Substitutions in an antibody Fv directed at an HPt domain-containing protein

The target is an HPt domain-containing protein from Moraxella atlantae: MLTNRLSGIDTPNQNIQITTPSAIDANMLAELQDLLGEDFSPMMHNFLADLQQGIDDLRSAKATNNNTVGHDIAHRLKGASLNLGANTLAKQCHAMQMLCQSGYIGESDGTLDTLIAQAKQVRAQLLAVLAS

The starting Fv, with heavy (H:) and light (L:) chains each numbered sequentially: VH: QVQLVQSGAEVKKPGASVKVSCKASGYTFTDYFMHWVRQAPGQGLEWIGYIQLDVVLIYYNQKFKNRVTMTRDTSTSTAYMELSRLRSEDTAVYYCARSSSTWSPETLEMDIWGQGTTLTVSS VL: DIQMTQSPSSLSASVGDRVTITCKASQSVYENGVNYLNWYQQKPGKAPKLLIYAASTLQSGVPSRFSGSGSGTDFTLTISPVQAEDFATYYCQQSDLSSSTFGAGTKLELK

This is the structural model for those sequences.
């Protein structure tokens, strides 16, 4: 029955091509894995769920032109991103936070699209780590 | 409505290759994993692998390593699986199946399945 | 590799019976507070249908006569009471980001 064993399951012949710089600081991620031990995986799953919810809430706040809610969501996502070492995502959250603070959530299409794209890169890196 | 529609039945000789398509509709294609599963006549389900569709992260069952290639075309919301160097033992129904969101990648339960593509490999 | 041993391979039942099907993993599938174990139903000529995920969570639209239990290595699917439409083959599956393994299946037949 060893033929069903995944001992040889690696990234396959056709692997994911992550051609952009690492979305998460590799040293900080390694330190979190080491520090958290068994708690690492549940915390990363919680981060992914929180990130998805935050993006959905940002879309809703944008659709209703709600700068206050948008500001608060972006601020929370920035903090979570910094704690993970997702520094580029944190920059995008900060940009979104500043747009909302200035009253421009209705004109945030480009900033929000960039934030979502970066969030997907963070997701991809975390999924790869969690699958290893 | 959420659905997966697969390409039609294939008949191949040993040594050939087959490419099966799976077209998704009714949901955001790149936010979910896509699995491939096969079932030989009278047999159980056998997992082939999955692909994360937004960045093409792929995991294969070791049994199929070096013979299976998974790809996708996001512009058409279509996933593909190619199996090479076919043998008679590859005769089976091949399913694509969507699993849980890549934002909540817990049990990867397969909640939506394609109708299946029958492959017959005979000399 | 995780092997999934499903038993029995087949069983017969009457409408109204209580049926249990077991699934045993060669190593624990409990991690992150979750049991990585799903159950599927398959009728002849049809694709499988998800019944239960995470050992005990009922999929939307699945009747409450289906239930799942167990943790770690030992899992049970219970059908009570069995209905005419429940005669089918049932599969357990270990499934996470690293791997997926199905049990060999249990055929439930009308007595």
């Amino acid at each position: 029955m060893l033929t069903n064993r995944l001992s040889g399951i690696d990234t396959p012949n056709q692997n994911i091509q992550i051609t952009t710089p690492s979305a998460i600081d590799a040293n900080m991620l390694a330190e979190l894995q080491d520090l958290l031990g068994e708690d690492f995986s549940p915390m990363m799953h919680n981060f992914l769920a929180d990130l998805q919810q935050g993006i959905d809430d940002l879309r809703s706040a944008k659709a209703t032109n709600n700068n206050t809610v948008g500001h608060d969501i972006a601020h929370r996502l920035k903090g979570a991103s910094l704690n993970l070492g997702a520094n580029t995502l944190a920059k995008q959250c900060h940009a979104m936070q500043m747009l909302c603070q200035s009253g421009y959530i209705g004109e945030s299409d480009g900033t929000l699209d960039t934030l979502i794209a970066q969030a997907k890169q963070v997701r991809a890196q975390l999924l790869a780590v969690l699958a290893s | 409505q959420v659905q997966l529609v697969q390409s039609g039945a294939e008949v191949k000789k040993p040594g050939a290759s087959v490419k099966v398509s799976c077209k998704a509709s009714g949901y955001t294609f790149t936010d979910y994993f896509m699995h491939w599963v096969r079932q030989a006549p009278g047999q159980g389900l056998e997992w082939i692998g999955y692909i994360q569709l937004d960045v093409v992260l792929i995991y294969y069952n070791q049994k199929f390593k070096n013979r299976v290639t998974m790809t996708r075309d996001t512009s058409t919301s279509t996933a593909y699986m190619e199996l090479s160097r076919l043998r008679s033992e590859d005769t089976a129904v091949y399913y694509c199946a969507r699993s849980s969101s890549t934002w909540s990648p817990e049990t990867l339960e397969m909640d939506i399945w394609g109708q299946g593509t029958t492959l017959t490999v005979s000399s | 590799d995780i092997q999934m041993t499903q038993s029995p391979s087949s069983l017969s039942a009457s409408v109204g019976d209580r049926v249990t099907i077991t699934c045993k993993a060669s190593q624990s599938v409990y991690e992150n507070g979750v049991n990585y174990l799903n159950w599927y139903q398959q009728k002849p000529g049809k694709a499988p249908k998800l019944l239960i995920y995470a050992a005990s969570t009922l999929q939307s639209g699945v009747p409450s006569r289906f239930s799942g239990s167990g943790s770690g290595t030992d899992f049970t699917l219970t059908i009570s009471p069995v209905q005419a439409e429940d005669f089918a083959t049932y599969y357990c599956q270990q499934s996470d980001l690293s791997s997926s393994t199905f049990g060999a299946g249990t055929k439930l037949e009308l007595k």

Every structure and binding effect described here is computed rather than measured.

Trial 1. H:Phe33→Trp enlarges a CDR-H1 ring that rests against target Leu127. Following this substitution, the complex shows greatly impaired predicted binding. No reliable pose emerges, perhaps because the indole is too bulky for the site. The starting design remains the parent sequence, on which the next variant is built.

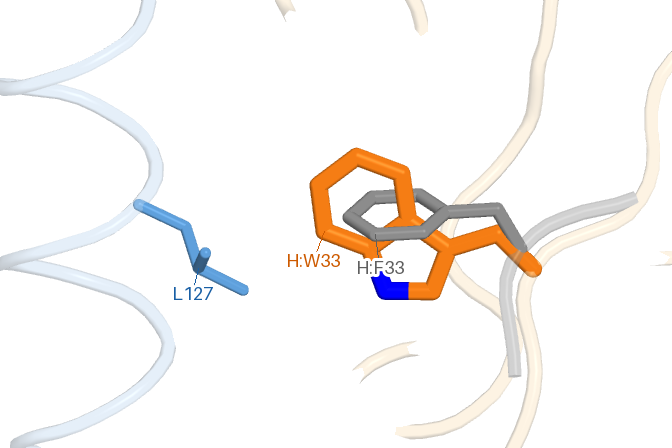
H:Phe33→Trp overlaid on the parent pose near target Leu127, with the old side chain gray, the new one orange and target residues blue. These views use one predicted model apiece and draw its polar contacts as dashes; the discussion ignores those that don't recur across predictions.

Trial 2. H:Ser101→Gln lengthens a CDR-H3 residue that grazes target Gln52. The computed result is much weaker binding, and serine stays. The variant cannot be placed with confidence, which suggests that the loop, in its present surroundings, accommodates glutamine poorly.

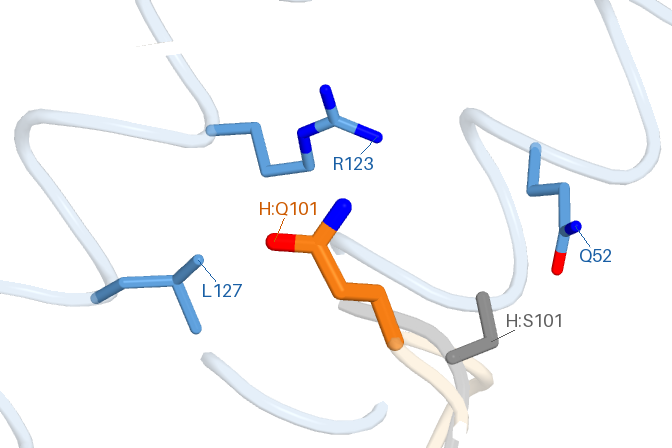
H:Ser101→Gln overlaid on the parent pose, with target Gln52, Arg123 and Leu127.

Trial 3. H:Asp54→Tyr, H:Leu57→Met and H:Trp103→Asn are combined. In CDR-H2, the aspartate forms a salt bridge with target Arg123, and the leucine touches target Ile16 and Ala128. The CDR-H3 tryptophan lies against target Leu51, Gln52, Ile55, Ala119 and Arg123. The predicted verdict is a severely impaired binder, which is discarded. It has no dependable pose. Losing a charge pair and a broad nonpolar surface is plausibly costly, but the three effects cannot be separated.

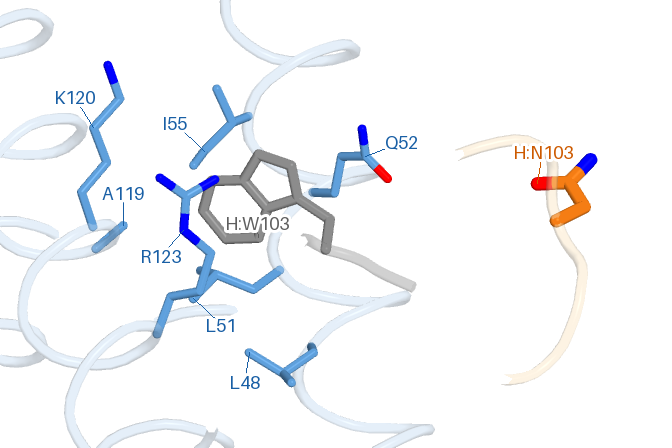
H:Trp103→Asn overlaid on the parent pose, with target residues including Leu51, Ile55 and Arg123.

Trial 4. H:Ser104→Arg replaces another CDR-H3 serine that brushes target Gln52. Relative to the parent sequence, it is predicted to make a tighter binder, and it is carried forward. Arginine packs against target Ala49 and hydrogen-bonds to target Gln52, while H:Val55 gains contact with target Ile18 and H:Trp103 with target Leu48. The longer reach may help seat the loop against the helix in this background.

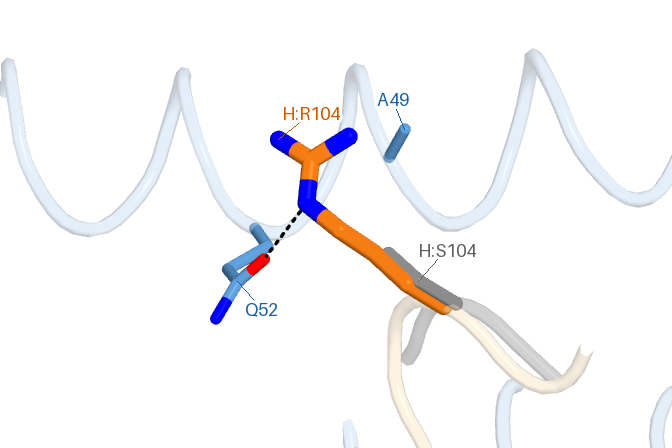
H:Ser104→Arg with target Ala49 and Gln52.

Trial 5. L:Asp96→Ser removes a CDR-L3 charge that has no lasting contact with the target. In the model, this mutant looks like an improvement, and it becomes the parent sequence. Serine makes no lasting contact either. H:Val55 loses target Ile18, and L:Ser98 loses its hydrogen bond to the backbone of target Ala131. The contacts do not explain the gain.

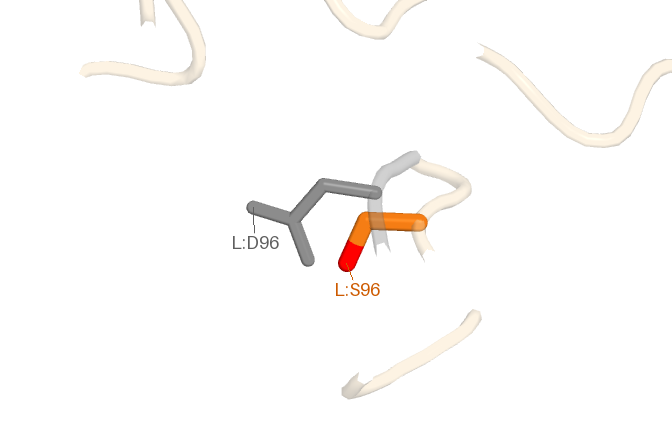
L:Asp96→Ser, with no target residue near enough to draw.

Trial 6. H:Val56→Pro, H:Ser101→Gln and H:Arg104→Ser are made together. The CDR-H2 valine skims target Gln17 and Thr19, the serine grazes target Gln52, and the arginine engages target Ala49 and Gln52. The combination is expected to weaken the complex greatly and is dropped. No trustworthy pose is found. Trial 2 makes the glutamine a suspect, although this variant does not isolate it.

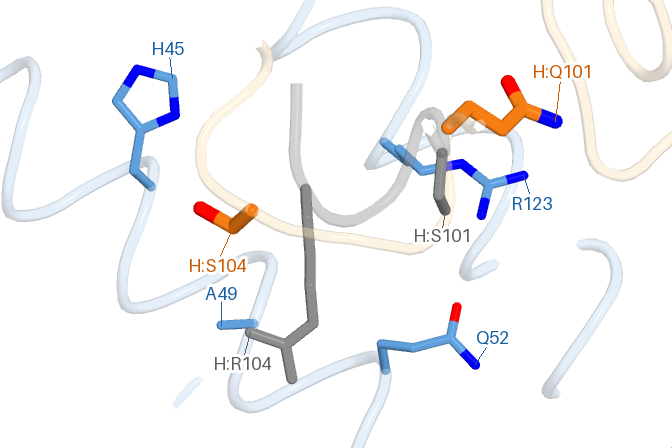
H:Arg104→Ser and H:Ser101→Gln with target His45, Ala49, Gln52 and Arg123.

Trial 7. H:Gln52→Leu alters a polar CDR-H2 residue lying against target Leu127. Following this substitution, the complex shows improved predicted binding, and leucine is kept. It touches target Ala124 as well as Leu127. H:Asp54 adds a salt bridge to target Lys120, and H:Val55 reaches target Lys120 and Gln121. In exchange, H:Asp31 loses its salt bridge to target Arg123, and H:Phe33 and H:Thr102 ease away from target Leu127. A nonpolar side chain probably suits this patch better, letting CDR-H2 settle along the helix.

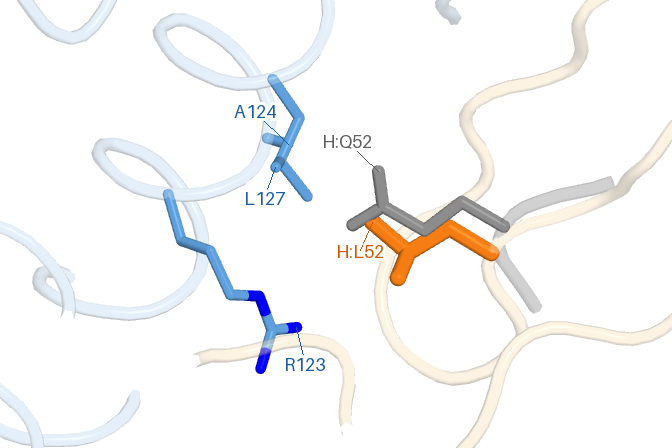
H:Gln52→Leu with target Arg123, Ala124 and Leu127.

Trial 8. H:Ser101→Gln is applied to the updated parent sequence, where serine still only brushes target Gln52. Computed binding is far weaker, and the substitution is set aside. Again no reliable pose appears, so the changes adopted so far do not seem to ease glutamine's fit.

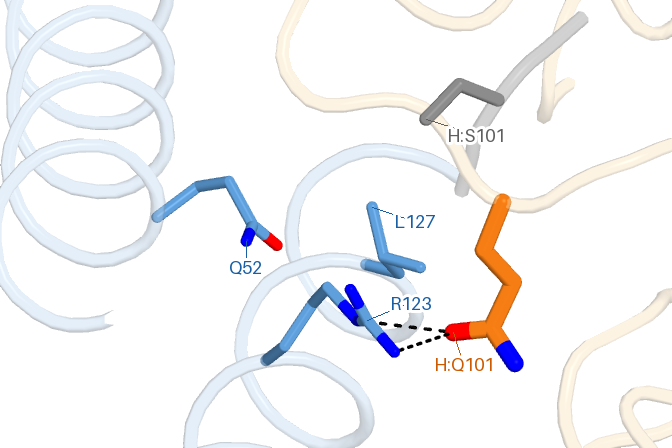
H:Ser101→Gln with target Gln52, Arg123 and Leu127.

Trial 9. H:Phe33→Trp returns, now that phenylalanine makes only glancing contact with target Leu127. The predicted verdict is a greatly impaired binder, so phenylalanine stays. Tryptophan does pack against target Leu127, and H:Lys65 meets target Asn15, but H:Ile58 loses its packing with target Gln17. The larger ring may displace neighboring CDR-H2, though these shifts hardly account for so large a loss.

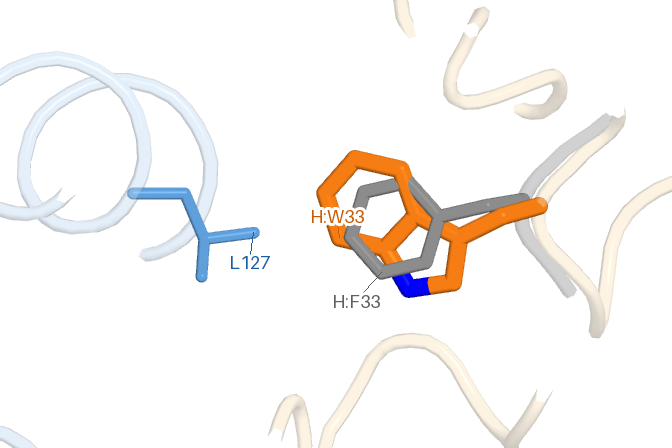
H:Phe33→Trp with target Leu127.

Trial 10. H:Val56→Pro alone replaces a valine that lightly touches target Gln17, Ile18 and Thr19. The modelled binder is neither tighter nor looser, and the parent sequence stands. Proline has no persistent target contact, while H:Phe33 regains its packing against target Leu127. The valine side chain apparently contributes little.

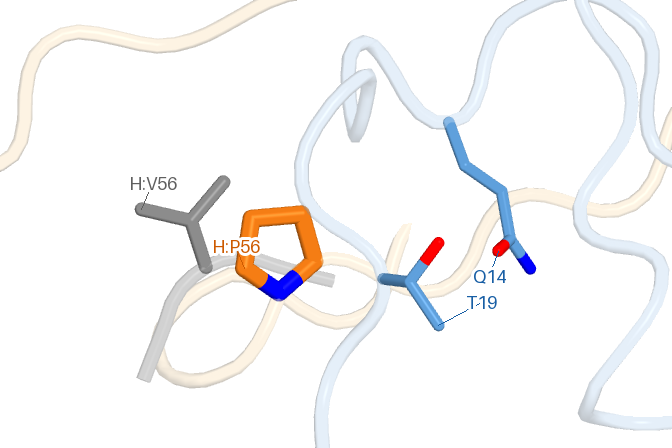
H:Val56→Pro with target Gln14 and Thr19.

Trial 11. H:Val56→Pro and H:Ser101→Gln are joined by L:Tyr36→Arg in CDR-L1. The valine skims target Gln17, Ile18 and Thr19, the serine grazes target Gln52, and the tyrosine has no stable target contact. By prediction, this mutant looks like an improvement, and all three substitutions are carried forward. Proline retains the valine's faint contacts, while neither glutamine nor arginine holds one, so contacts leave the gain unexplained. Since proline alone is neutral and glutamine alone harmful, L:Arg36 may change how CDR-H3 accommodates glutamine, but it is not tested separately.

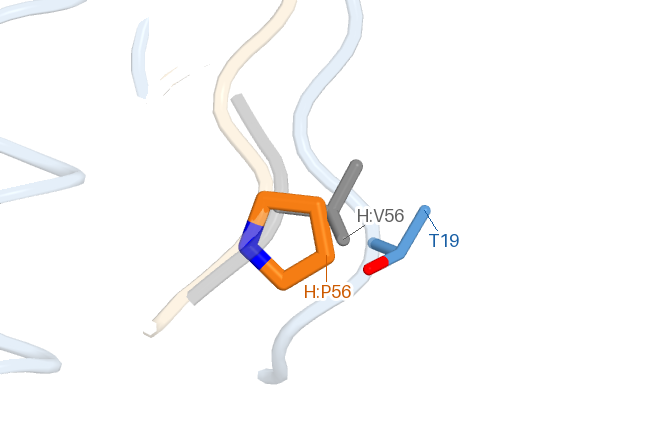
H:Val56→Pro with target Thr19.

Trial 12. H:Asp54→Lys reverses the charge that pairs with target Lys120 and Arg123. This substitution is expected to weaken the complex severely and is rejected. The variant has no credible pose. The likely cause is that two salt bridges give way to repulsion among three positive side chains.

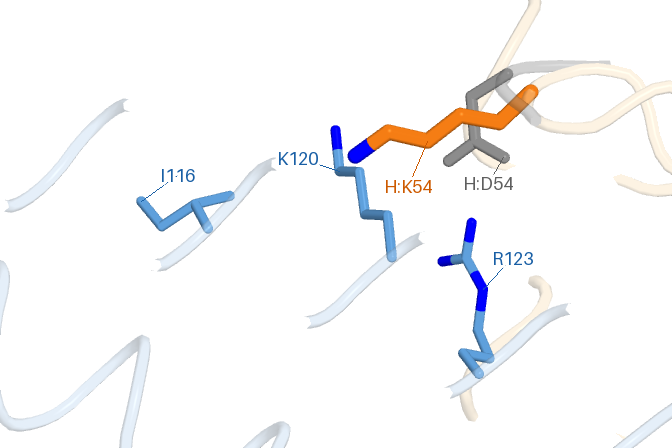
H:Asp54→Lys overlaid on the parent pose, with target Ile116, Lys120 and Arg123.

Trial 13. H:Arg104→Ser restores the original residue where arginine now packs only against target Ala49. Following the reversion, the complex shows essentially unchanged predicted binding, and arginine remains. Serine also touches target Ala49 and hydrogen-bonds to the side chain and backbone of target His45, while H:Leu57 gains target Ile18. These contacts may make up for the shorter side chain, suggesting that arginine's earlier advantage depends on its background.

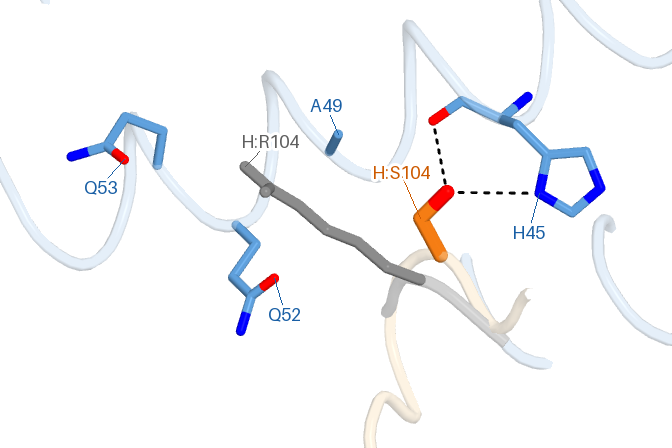
H:Arg104→Ser with target His45, Ala49, Gln52 and Gln53.

Trial 14. H:Tyr59→Leu removes a CDR-H2 ring that contacts target Asn15, Ile16 and Ala131. Computed binding is about the same, and tyrosine is retained. Leucine keeps the first two contacts but not the third, and L:Ser98 trades packing against target Ala131 for a hydrogen bond to its backbone. An aromatic ring therefore seems dispensable here.

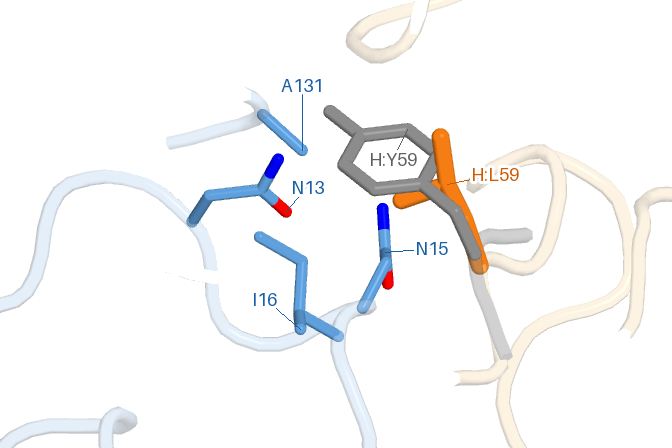
H:Tyr59→Leu with target Asn13, Asn15, Ile16 and Ala131.

Trial 15. H:Leu57→Phe enlarges a side chain resting on target Leu127 and Ala128. The predicted verdict is an equivalent binder, so leucine stays. Phenylalanine preserves both contacts and adds target Ile16 and Ala124. The site appears to accept either hydrophobic residue without rewarding the extra surface.

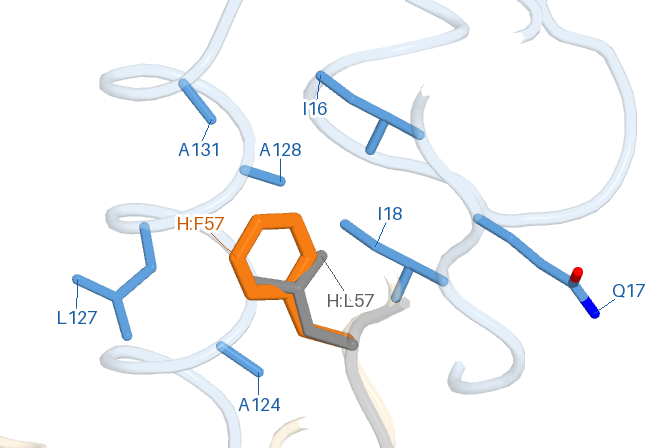
H:Leu57→Phe with target residues including Ile16, Ala124, Leu127 and Ala128.

Trial 16. H:Tyr50→Glu replaces a CDR-H2 tyrosine that only just reaches target Ala131. It is predicted to make a far looser binder and is not adopted. No dependable pose results. The ring may support the surrounding loops, and a charge may be costly beside this nonpolar part of the target.

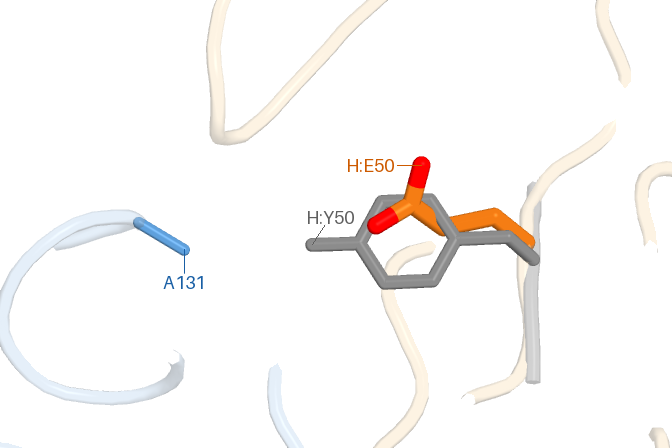
H:Tyr50→Glu overlaid on the parent pose, with target Ala131.

Trial 17. H:Pro105→His changes a CDR-H3 proline that sits against target Leu127. In the model, this mutant looks like a large step backward, and proline stays. Histidine makes no sustained target contact, and H:Leu52 loses its packing with target Arg123. Proline probably supplies both a compact nonpolar surface and a restraint on loop shape.

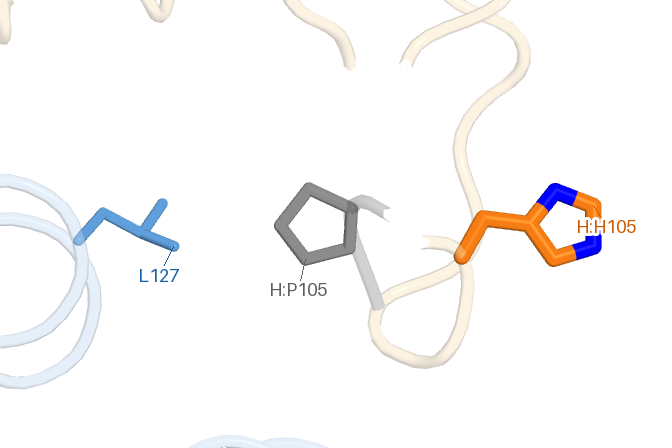
H:Pro105→His with target Leu127.

The best design comes from trial 11 and is predicted to bind far better than the starting Fv. It carries H:Gln52→Leu, H:Val56→Pro, H:Ser101→Gln, H:Ser104→Arg, L:Tyr36→Arg and L:Asp96→Ser.

Its sequence is: VH: QVQLVQSGAEVKKPGASVKVSCKASGYTFTDYFMHWVRQAPGQGLEWIGYILLDVPLIYYNQKFKNRVTMTRDTSTSTAYMELSRLRSEDTAVYYCARSSQTWRPETLEMDIWGQGTTLTVSS VL: DIQMTQSPSSLSASVGDRVTITCKASQSVYENGVNRLNWYQQKPGKAPKLLIYAASTLQSGVPSRFSGSGSGTDFTLTISPVQAEDFATYYCQQSSLSSSTFGAGTKLELK

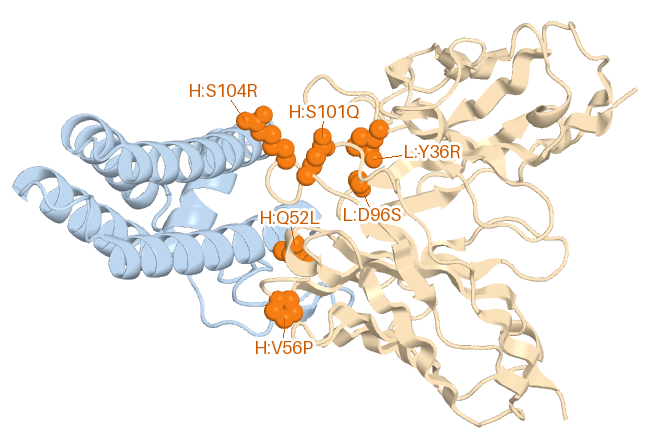
The final complex, with the target pale blue, the binder pale orange and side chains that differ from the start as orange spheres.

The predictions favor a binder that matches both the charged and the nonpolar parts of the target helix spanning Lys120 to Ala131. Acidic H:Asp54 pairs with target Lys120 and Arg123, while hydrophobic H:Leu52, H:Val55, H:Leu57, H:Pro105 and L:Leu97 cover the helix face. The large ring of H:Trp103 bridges to target Leu48, Leu51 and Ile55, although it is never varied alone. The backbones of H:Ile58 and H:Tyr60 hydrogen-bond to those of target Gln17 and Asn15, respectively.

The models tolerate H:Pro56, H:Phe57, H:Leu59 and H:Ser104, and prefer L:Ser96 to aspartate. They disfavor a positive charge in place of H:Asp54, tryptophan for H:Phe33, glutamate for H:Tyr50 and histidine for H:Pro105. They accept H:Gln101 only in the company of both H:Pro56 and L:Arg36.